The antibody Fv studied here covered a mostly helical surface of a NIPSNAP family protein from an unclassified Amycolatopsis. A short loop and the start of the following helix offered nonpolar side chains and exposed backbone, with charged residues around them.

Target sequence: MITCVVDYVIDPAKITEFERFAHAWMRLVAREGGAHHGYFLPAEGASDEARALFSFESLAAYEQYRALFGVDPEFIAADRIRDESGCVVRYRRTFLRPLLPDDD

Starting Fv: VH: EVQLVESGGGLVQPKGSLKLSCAASGFSVTKDLGNWVRQAPGKGLEWVARILSKALNYATYYADSVKDRFTISRDDSQSMLYLQMNNLKTEDTAMYYCVRIDRFLGSSGGVVYNQYWGQGTLVTVSA VL: DIQMTQSTSSLSASLGDRVTISCRASQDVDWLVNWYQQKPDGTVKVLIYYADKLHSGVPSRFSGSGSGTDYSLTISNLEQEDIATYFCQQESLSSVTFGGGTKLEIK

Structure prediction before any mutation:
Amino acid sequence: MITCVVDYVIDPAKITEFERFAHAWMRLVAREGGAHHGYFLPAEGASDEARALFSFESLAAYEQYRALFGVDPEFIAADRIRDESGCVVRYRRTFLRPLLPDDD
Amino acid sequence: EVQLVESGGGLVQPKGSLKLSCAASGFSVTKDLGNWVRQAPGKGLEWVARILSKALNYATYYADSVKDRFTISRDDSQSMLYLQMNNLKTEDTAMYYCVRIDRFLGSSGGVVYNQYWGQGTLVTVSA
Amino acid sequence: DIQMTQSTSSLSASLGDRVTISCRASQDVDWLVNWYQQKPDGTVKVLIYYADKLHSGVPSRFSGSGSGTDYSLTISNLEQEDIATYFCQQESLSSVTFGGGTKLEIK
């Protein structure tokens, strides 16, 4: 299992657009067999930092999901929210091996 | 210059079969979506089938009206798109267009979109 | 399946007019609507992709707009060569649906 962590710098004036982008992206990850662990939005402290986490069974599964970028109209529509609003200033992805609590 | 040239149309009896071909030139056909679109005489446009790229495992999709009778396929080494049509019906009479859609993420993150249409090949299904 | 409705099947206008052609989807389609021109000789070209983006080589007098379920194609400064049938089209990865078409004639 591989977990992707996305660190966002966002425009706080565009938080509503960022939330729309986040909701669309959570649905798409789930549609493609990923587990989305949520978006974490500014609450206290820095007003422009957000984070998202999602996992796939393997890098191969992640690569299959990536093959839809720029091709699948639903992915294109989700990216349009970000690109036209300017709600995301920049982002960084980090791929980590999850160490999760045991289920008994 | 990008060109799409359809062939294989003609007159066929009901329950017969035809195979349509589309030859592409002037662009790389490795990442595009292959499509067939038809137009019955005096009618509007109707999508028929789609085949995805190799990166998407050549997945195929069909309109309900042709599902289980038509098969879309592609040969990227020869830049060819095909439509095998079986168990033809009179309502399949139409001009059949090859449509190839090339879209990908550009360097700035925007979508680059190119859509190409052939001139069509006529299929007539008549008793 | 998503249905695309063009309520006007034919339309007449004068040279130089601004013409708007409407298209309605049966559900929200997130601006995933394309517009096509079919000339009398049968040639089909894409004009607008993703609701409002002009395809390369298309004159700037063509524009698209809309969101949700309601979309339109606008032709400003109508020219003789714009005699054609215009189709809207909704697209997903697995399905494509065209509207019934709107035939444009010049008075």

All structures, and the effect of every substitution, were inferred by computation rather than measured. Binder residues carry H: for the heavy chain or L: for the light chain, target residues have no prefix, and numbering is sequential along each chain. Each candidate was made from, and compared with, the best design so far, called the reference.

## Candidate 1

H:Leu105→Glu and L:Trp31→Asp put acids in place of side chains that had rested against Gly70 and Arg80, respectively. The variant was predicted to bind far less tightly than the starting Fv, which remained the reference. No reliable binding arrangement emerged. Trading nonpolar surface for charges that are costly to bury may have been responsible.

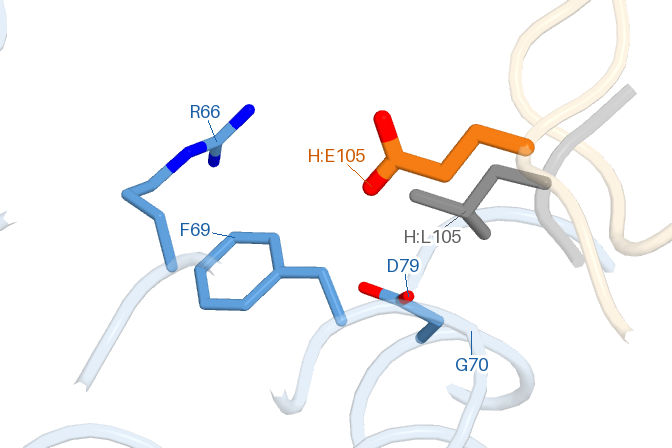
H:Leu105→Glu near Arg66, Phe69, Gly70 and Asp79, with the old side chain gray, the new one orange and target residues blue. Only one of the repeated predictions is pictured each time, with dashes for its possible hydrogen bonds; the discussion ignores those that don't recur across predictions.

## Candidate 2

H:Leu33→Trp enlarged a CDR-H1 residue touching Val71, while H:Leu105→Lys changed the CDR-H3 residue beside Gly70. In summary, the pair was a predicted improvement and became the reference.

The tryptophan spanned Val71, Asp72 and Pro73, and L:Asp30 gained a salt bridge to Arg20. The lysine lay near the like-charged Arg82, so the broad indole ring's coverage of the loop seemed the likelier benefit, although neither substitution was tested alone.

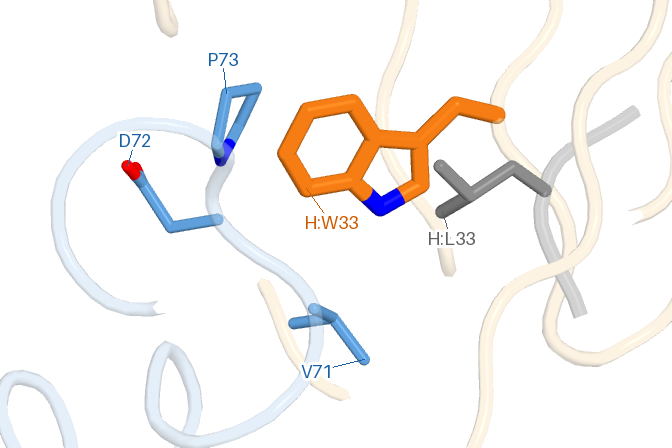
H:Leu33→Trp with Val71, Asp72 and Pro73.

## Candidate 3

H:Trp33→Leu reverted the residue covering Val71 through Pro73, and L:Trp31→Phe shrank the ring against Arg80 and Ile81. The binding outlook was likely negative in the prediction, and neither was kept.

Leucine reached only Val71, phenylalanine only Arg80, and the bridge from L:Asp30 to Arg20 disappeared. The smaller side chains probably covered too little surface.

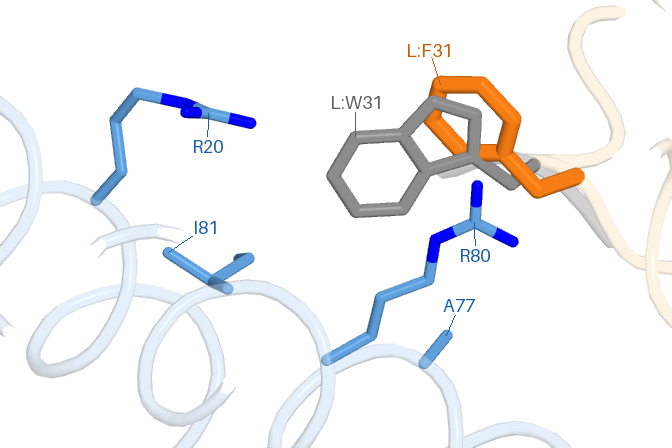
L:Trp31→Phe with Arg20, Ala77, Arg80 and Ile81.

## Candidate 4

H:Lys105→His replaced the lysine near Arg82, and L:Asp30→Tyr replaced a CDR-L1 acid paired with Arg20 and Arg27. By the model's reckoning, this was a weaker binder than the reference, which stood.

Histidine made no lasting contact. Tyrosine lay against Arg20 and Ile81, while L:Asp28 took over the pairing with Arg20. Losing either the lysine's reach or the aspartate's charge could have contributed.

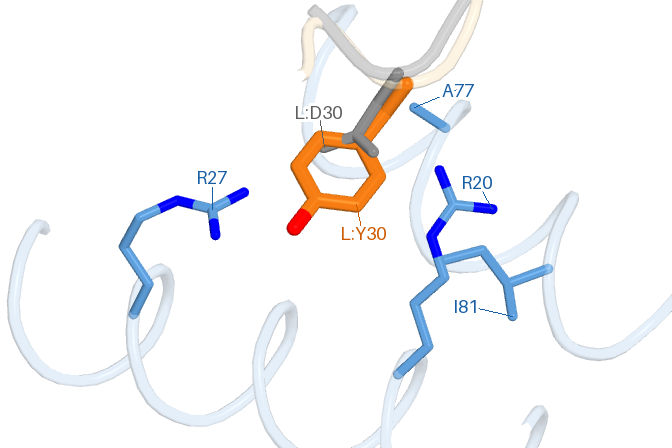
L:Asp30→Tyr with Arg20, Arg27, Ala77 and Ile81.

## Candidate 5

L:Leu32→Phe altered a residue nestled against Pro73, Glu74 and Ala77, and L:Glu91→His altered another neighbour of Pro73. The modelled complex held together far less tightly than the reference, and both were dropped. The Fv could not be placed with confidence, perhaps because rigid rings fitted poorly at the start of this helix.

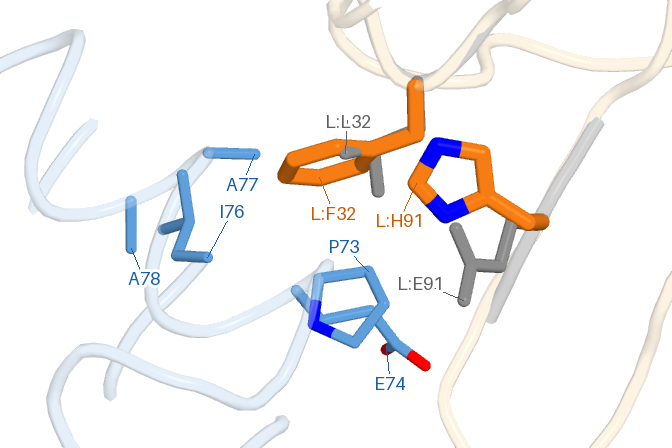
L:Leu32→Phe and L:Glu91→His, overlaid on the reference pose, with Pro73, Glu74, Ile76 and Ala77.

## Candidate 6

H:Arg103→Lys was combined with L:Trp31→Phe. The arginine had hydrogen-bonded to the Val71 backbone and touched Val71 and Pro73, while the tryptophan had covered Arg80 and Ile81. The prediction amounted to a large setback, leaving the reference unchanged.

Lysine kept the Val71 interactions but missed Pro73. As in candidate 3, the Ile81 contact and the Arg20 bridge vanished, suggesting that L:Trp31 helped seat CDR-L1.

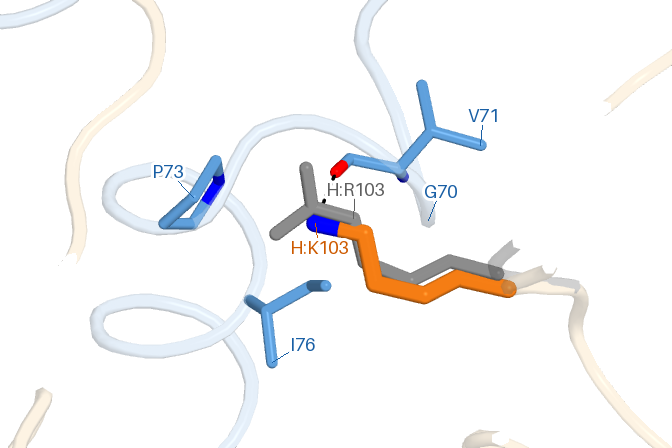
H:Arg103→Lys with Gly70, Val71, Pro73 and Ile76.

## Candidate 7

In CDR-L3, L:Glu91→Leu changed a residue against Pro73, and L:Leu93→Tyr changed one against Arg31 and Asp72. The computed outlook for binding was likely negative, so the pair was set aside.

The new leucine still met Pro73. Tyrosine retained Arg31 and added a backbone hydrogen bond to Glu74, but left Asp72. That lost packing, or the missing glutamate charge, may have outweighed the new bond.

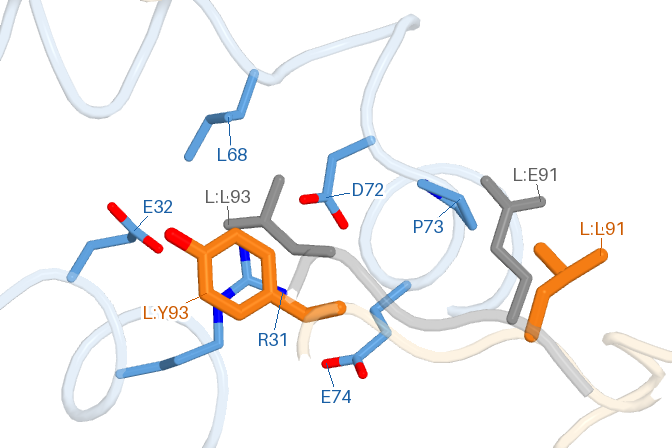
L:Leu93→Tyr and L:Glu91→Leu with Arg31, Asp72, Pro73 and Glu74.

## Candidate 8

H:Arg103→Pro removed the side chain bonded to the Val71 backbone, and L:Asp52→Leu removed the CDR-L2 salt bridge to Arg80. The model judged this a much weaker binder than the reference, and it was discarded.

No dependable pose was found. Proline might have distorted CDR-H3, and leucine could not offset the charge of Arg80.

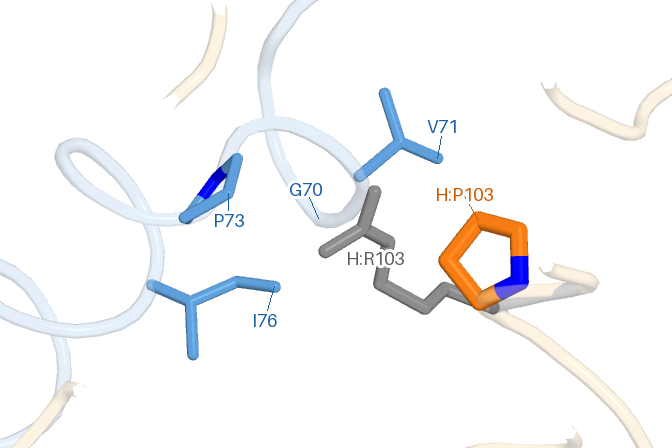
H:Arg103→Pro, overlaid on the reference pose, with Gly70, Val71, Pro73 and Ile76.

## Candidate 9

H:Arg103→Ser shortened the same neighbour of Val71 and Pro73, while L:Val96→Leu changed a residue without consistent target contact. The variant was predicted to bind more tightly than the reference and replaced it.

Serine only grazed Gly70, Val71 and Ile76, and H:Val111 left Ile76. However, H:Lys105 settled against Gly70 with a hydrogen bond between their backbones, and L:Tyr50 reached Pro73. A small residue without proline's rigidity may have let its neighbours approach, though an indirect effect of L:Leu96 remained possible.

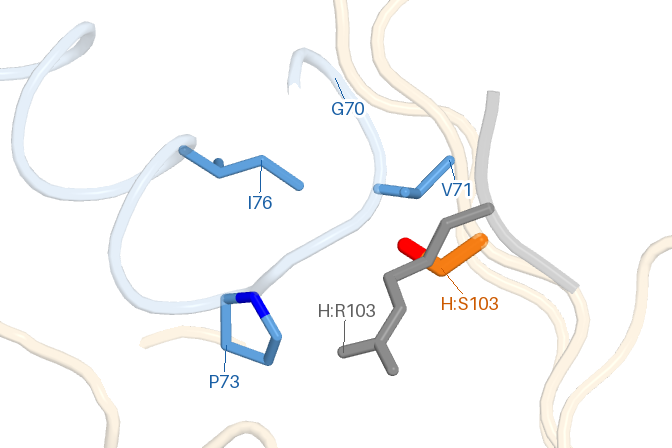
H:Arg103→Ser with Gly70, Val71, Pro73 and Ile76.

## Candidate 10

L:Lys53→Tyr removed a positive charge near Arg80, and L:Leu93→Thr shortened a side chain then touching Leu68 and Asp72. Overall, this was a large predicted setback, and neither was retained.

Tyrosine hydrogen-bonded to Glu84, but threonine lost touch with the target. H:Ser103 and H:Val111 gained contacts with Gly70 and Ile76, respectively, while H:Lys105 lost its Gly70 hydrogen bond and a bridge to Asp83, and L:Asp30 lost Arg20. Such scattered changes suggested that the Fv had shifted.

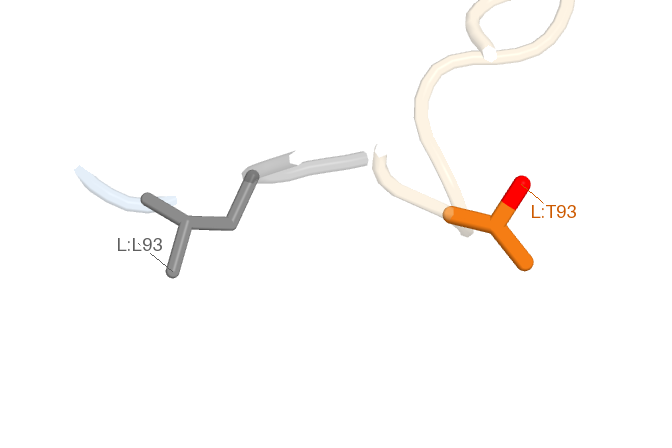
L:Leu93→Thr, with the earlier binder overlaid on the new pose and no target residue near enough to draw.

## Candidate 11

L:Leu32→Phe, against Pro73, Glu74 and Ala77, was paired with L:Ser92→Asp, where serine had brushed Pro73 and Glu74. The predicted binding outlook was strongly negative, and the reference stayed.

The pose was uncertain, as in candidate 5. Their shared phenylalanine pointed to crowding at L:32, although an aspartate beside Glu74 could also have been repelled.

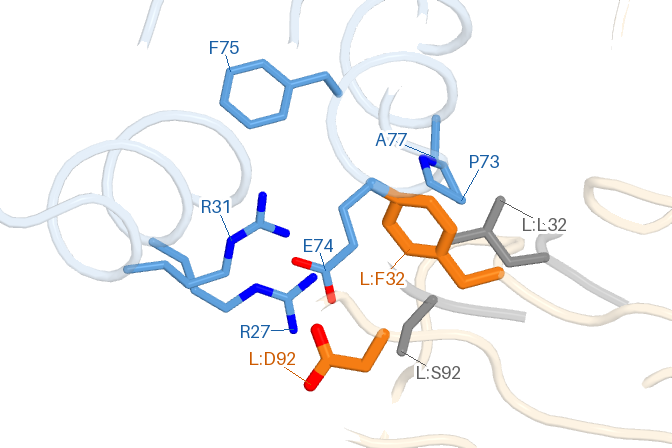
L:Leu32→Phe and L:Ser92→Asp with Arg27, Arg31, Pro73, Glu74 and Ala77.

## Candidate 12

H:Gly110→Glu changed a CDR-H3 residue with no regular target contact, and L:Asp30→Leu removed the acid paired with Arg20. By the model's estimate, this was a stronger binder, and it became the reference.

Leucine leaned on Ile81, L:Asp28 took up the Arg20 bridge, and L:Leu93 gained a backbone hydrogen bond to Glu74. The likely benefit was added nonpolar contact with Arg20 still paired. Tyrosine had produced a similar exchange in candidate 4, where its bulk or the accompanying histidine may have outweighed the gain. H:Glu110 found no partner, leaving its contribution unclear.

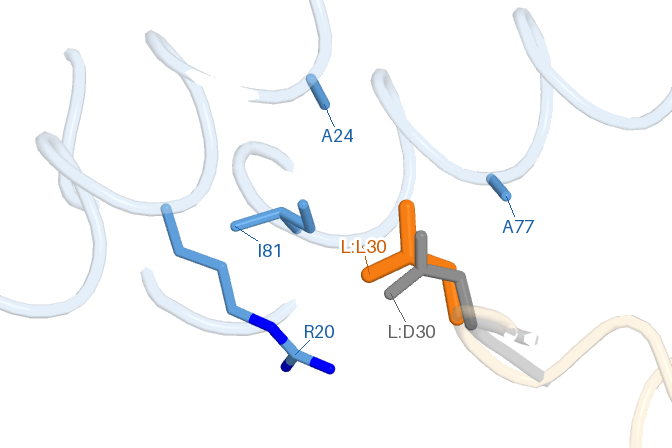
L:Asp30→Leu with Arg20, Ala24, Ala77 and Ile81.

## Candidate 13

H:Phe104→Tyr added a hydroxyl to a ring skimming Gly70 and Val71, and L:Asp52→Pro replaced the acidic partner of Arg80. The complex was expected to be less tight than the reference, so neither was adopted.

Tyrosine remained marginal, and proline scarcely reached Arg80. Losing the salt bridge was the likeliest cost, even though L:Lys53 no longer sat close to that arginine.

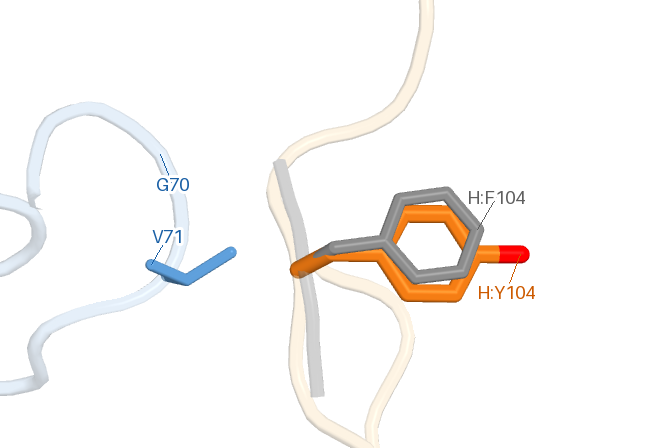
H:Phe104→Tyr with Gly70 and Val71.

## Candidate 14

H:Lys105→Asn came with L:Tyr50→Glu. The lysine, though near Arg82, had held Gly70 and bridged to Asp79 and Asp83, while the tyrosine had touched Pro73 and made a backbone hydrogen bond to Arg80. The computed result was a large setback, and both were dropped.

No trustworthy pose emerged. Short, neutral asparagine could not have made those salt bridges, and glutamate was probably a poor substitute for a ring against proline.

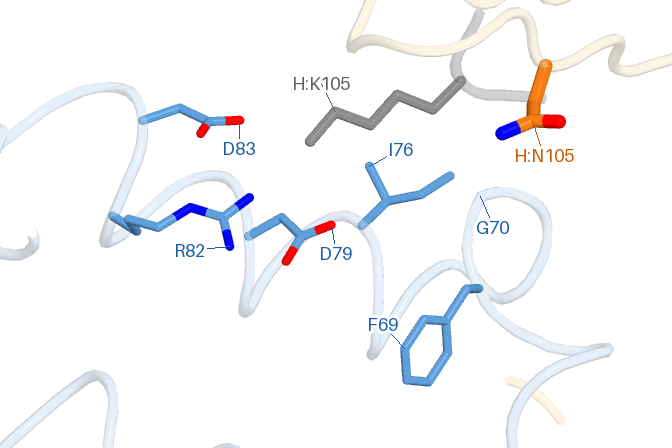
H:Lys105→Asn, overlaid on the reference pose, with Gly70, Asp79, Arg82 and Asp83.

## Candidate 15

H:Ser28→Thr in CDR-H1 and H:Ala55→Ser in CDR-H2 changed residues without persistent target contacts. The modelled binding outlook was likely neutral, and the reference was kept. Neither new side chain engaged the target, which probably explained the indifference.

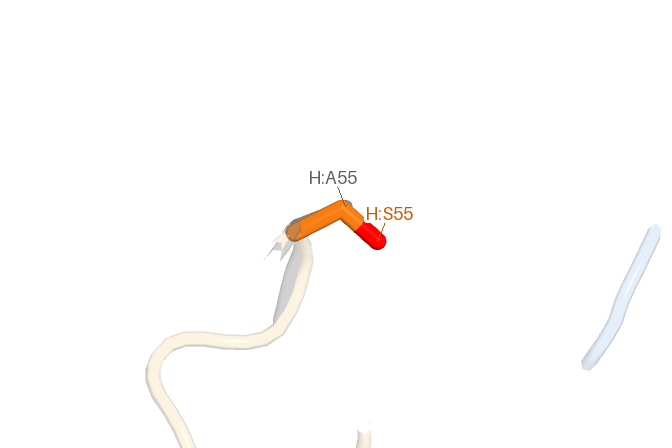
H:Ala55→Ser, with no target residue near enough to draw.

## Candidate 16

H:Asp32→Ser was joined to H:Ala55→Ser, again at positions with no stable hold on the target. The model rated this about as good a binder as the reference, which remained. Both serines stayed out of contact, suggesting that the charge at H:32 mattered little.

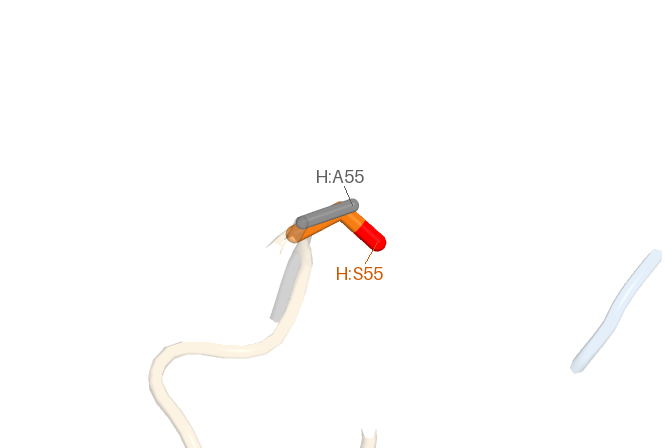
H:Ala55→Ser, with no target residue within drawing range.

## Candidate 17

H:Trp33→Leu shrank the residue over Val71, Asp72 and Pro73, and H:Lys105→Glu reversed the charge facing Asp79 and Asp83. The variant was predicted to bind less tightly than the reference and was not kept.

Leucine touched only Val71, and glutamate sat near the like-charged Asp79. H:Ser103 and H:Phe104 bonded to the Gly70 backbone and H:Val111 regained Ile76, but light-chain contacts with Arg20, Arg31 and Glu74 were lost. The CDR-H3 adjustment apparently could not make up for reduced packing and charge repulsion.

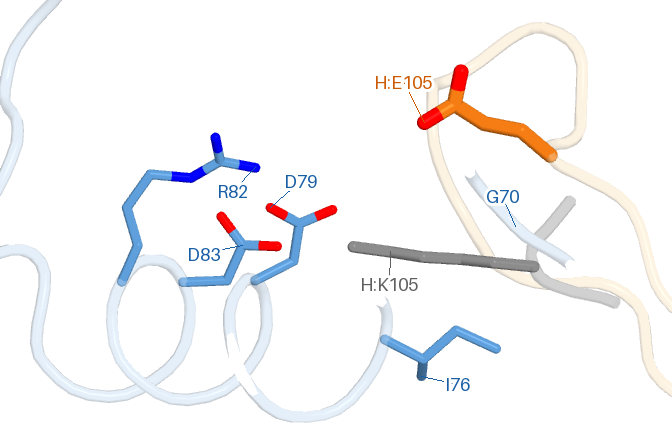
H:Lys105→Glu with Gly70, Ile76, Asp79, Arg82 and Asp83.

## The resulting design

Candidate 12 was the best overall and was predicted to bind far better than the start. It carried H:Leu33→Trp, H:Arg103→Ser, H:Leu105→Lys, H:Gly110→Glu, L:Asp30→Leu and L:Val96→Leu, and its interface was modelled with confidence.

Final Fv: VH: EVQLVESGGGLVQPKGSLKLSCAASGFSVTKDWGNWVRQAPGKGLEWVARILSKALNYATYYADSVKDRFTISRDDSQSMLYLQMNNLKTEDTAMYYCVRIDSFKGSSGEVVYNQYWGQGTLVTVSA VL: DIQMTQSTSSLSASLGDRVTISCRASQDVLWLVNWYQQKPDGTVKVLIYYADKLHSGVPSRFSGSGSGTDYSLTISNLEQEDIATYFCQQESLSSLTFGGGTKLEIK

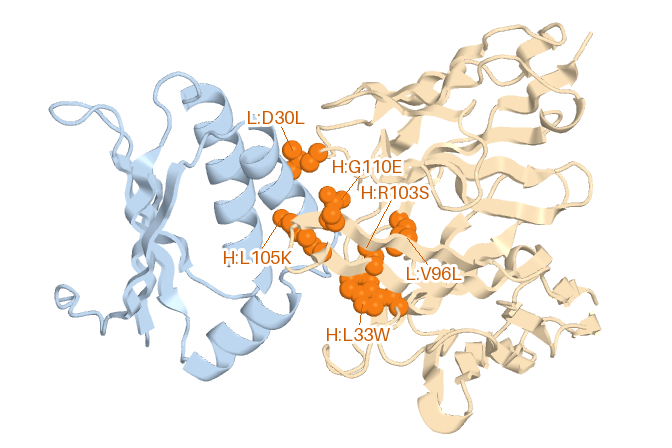
The final complex, with the target pale blue, the binder pale orange and side chains that differ from the start as orange spheres.

Because substitutions came in pairs, the preferences of individual positions remained inferences. The predictions favored enclosing the stretch from Val71 to Ala77 with a broad aromatic at H:33, tyrosine at L:50 and leucines at L:32 and L:93. L:Glu91 also met Pro73, and the untested H:Leu56 covered Ala67 and Leu68. Farther along the helix, they favored tryptophan at L:31 over Arg80 and Ile81, with leucine at L:30 beside it.

Around this core, they favored complementary charges: lysine at H:105 for Asp79 and Asp83, and aspartates at L:52 for Arg80 and L:28 for Arg20. A small serine at H:103 appeared to help CDR-H3 meet the Gly70 backbone.

The predictions disfavored designs that shrank either tryptophan, put a ring at L:32, replaced L:Leu93, removed the acid at L:52, or placed an acid at H:105, L:31 or L:50. Modest changes at H:28, H:32 and H:55, outside the contact surface, made little predicted difference.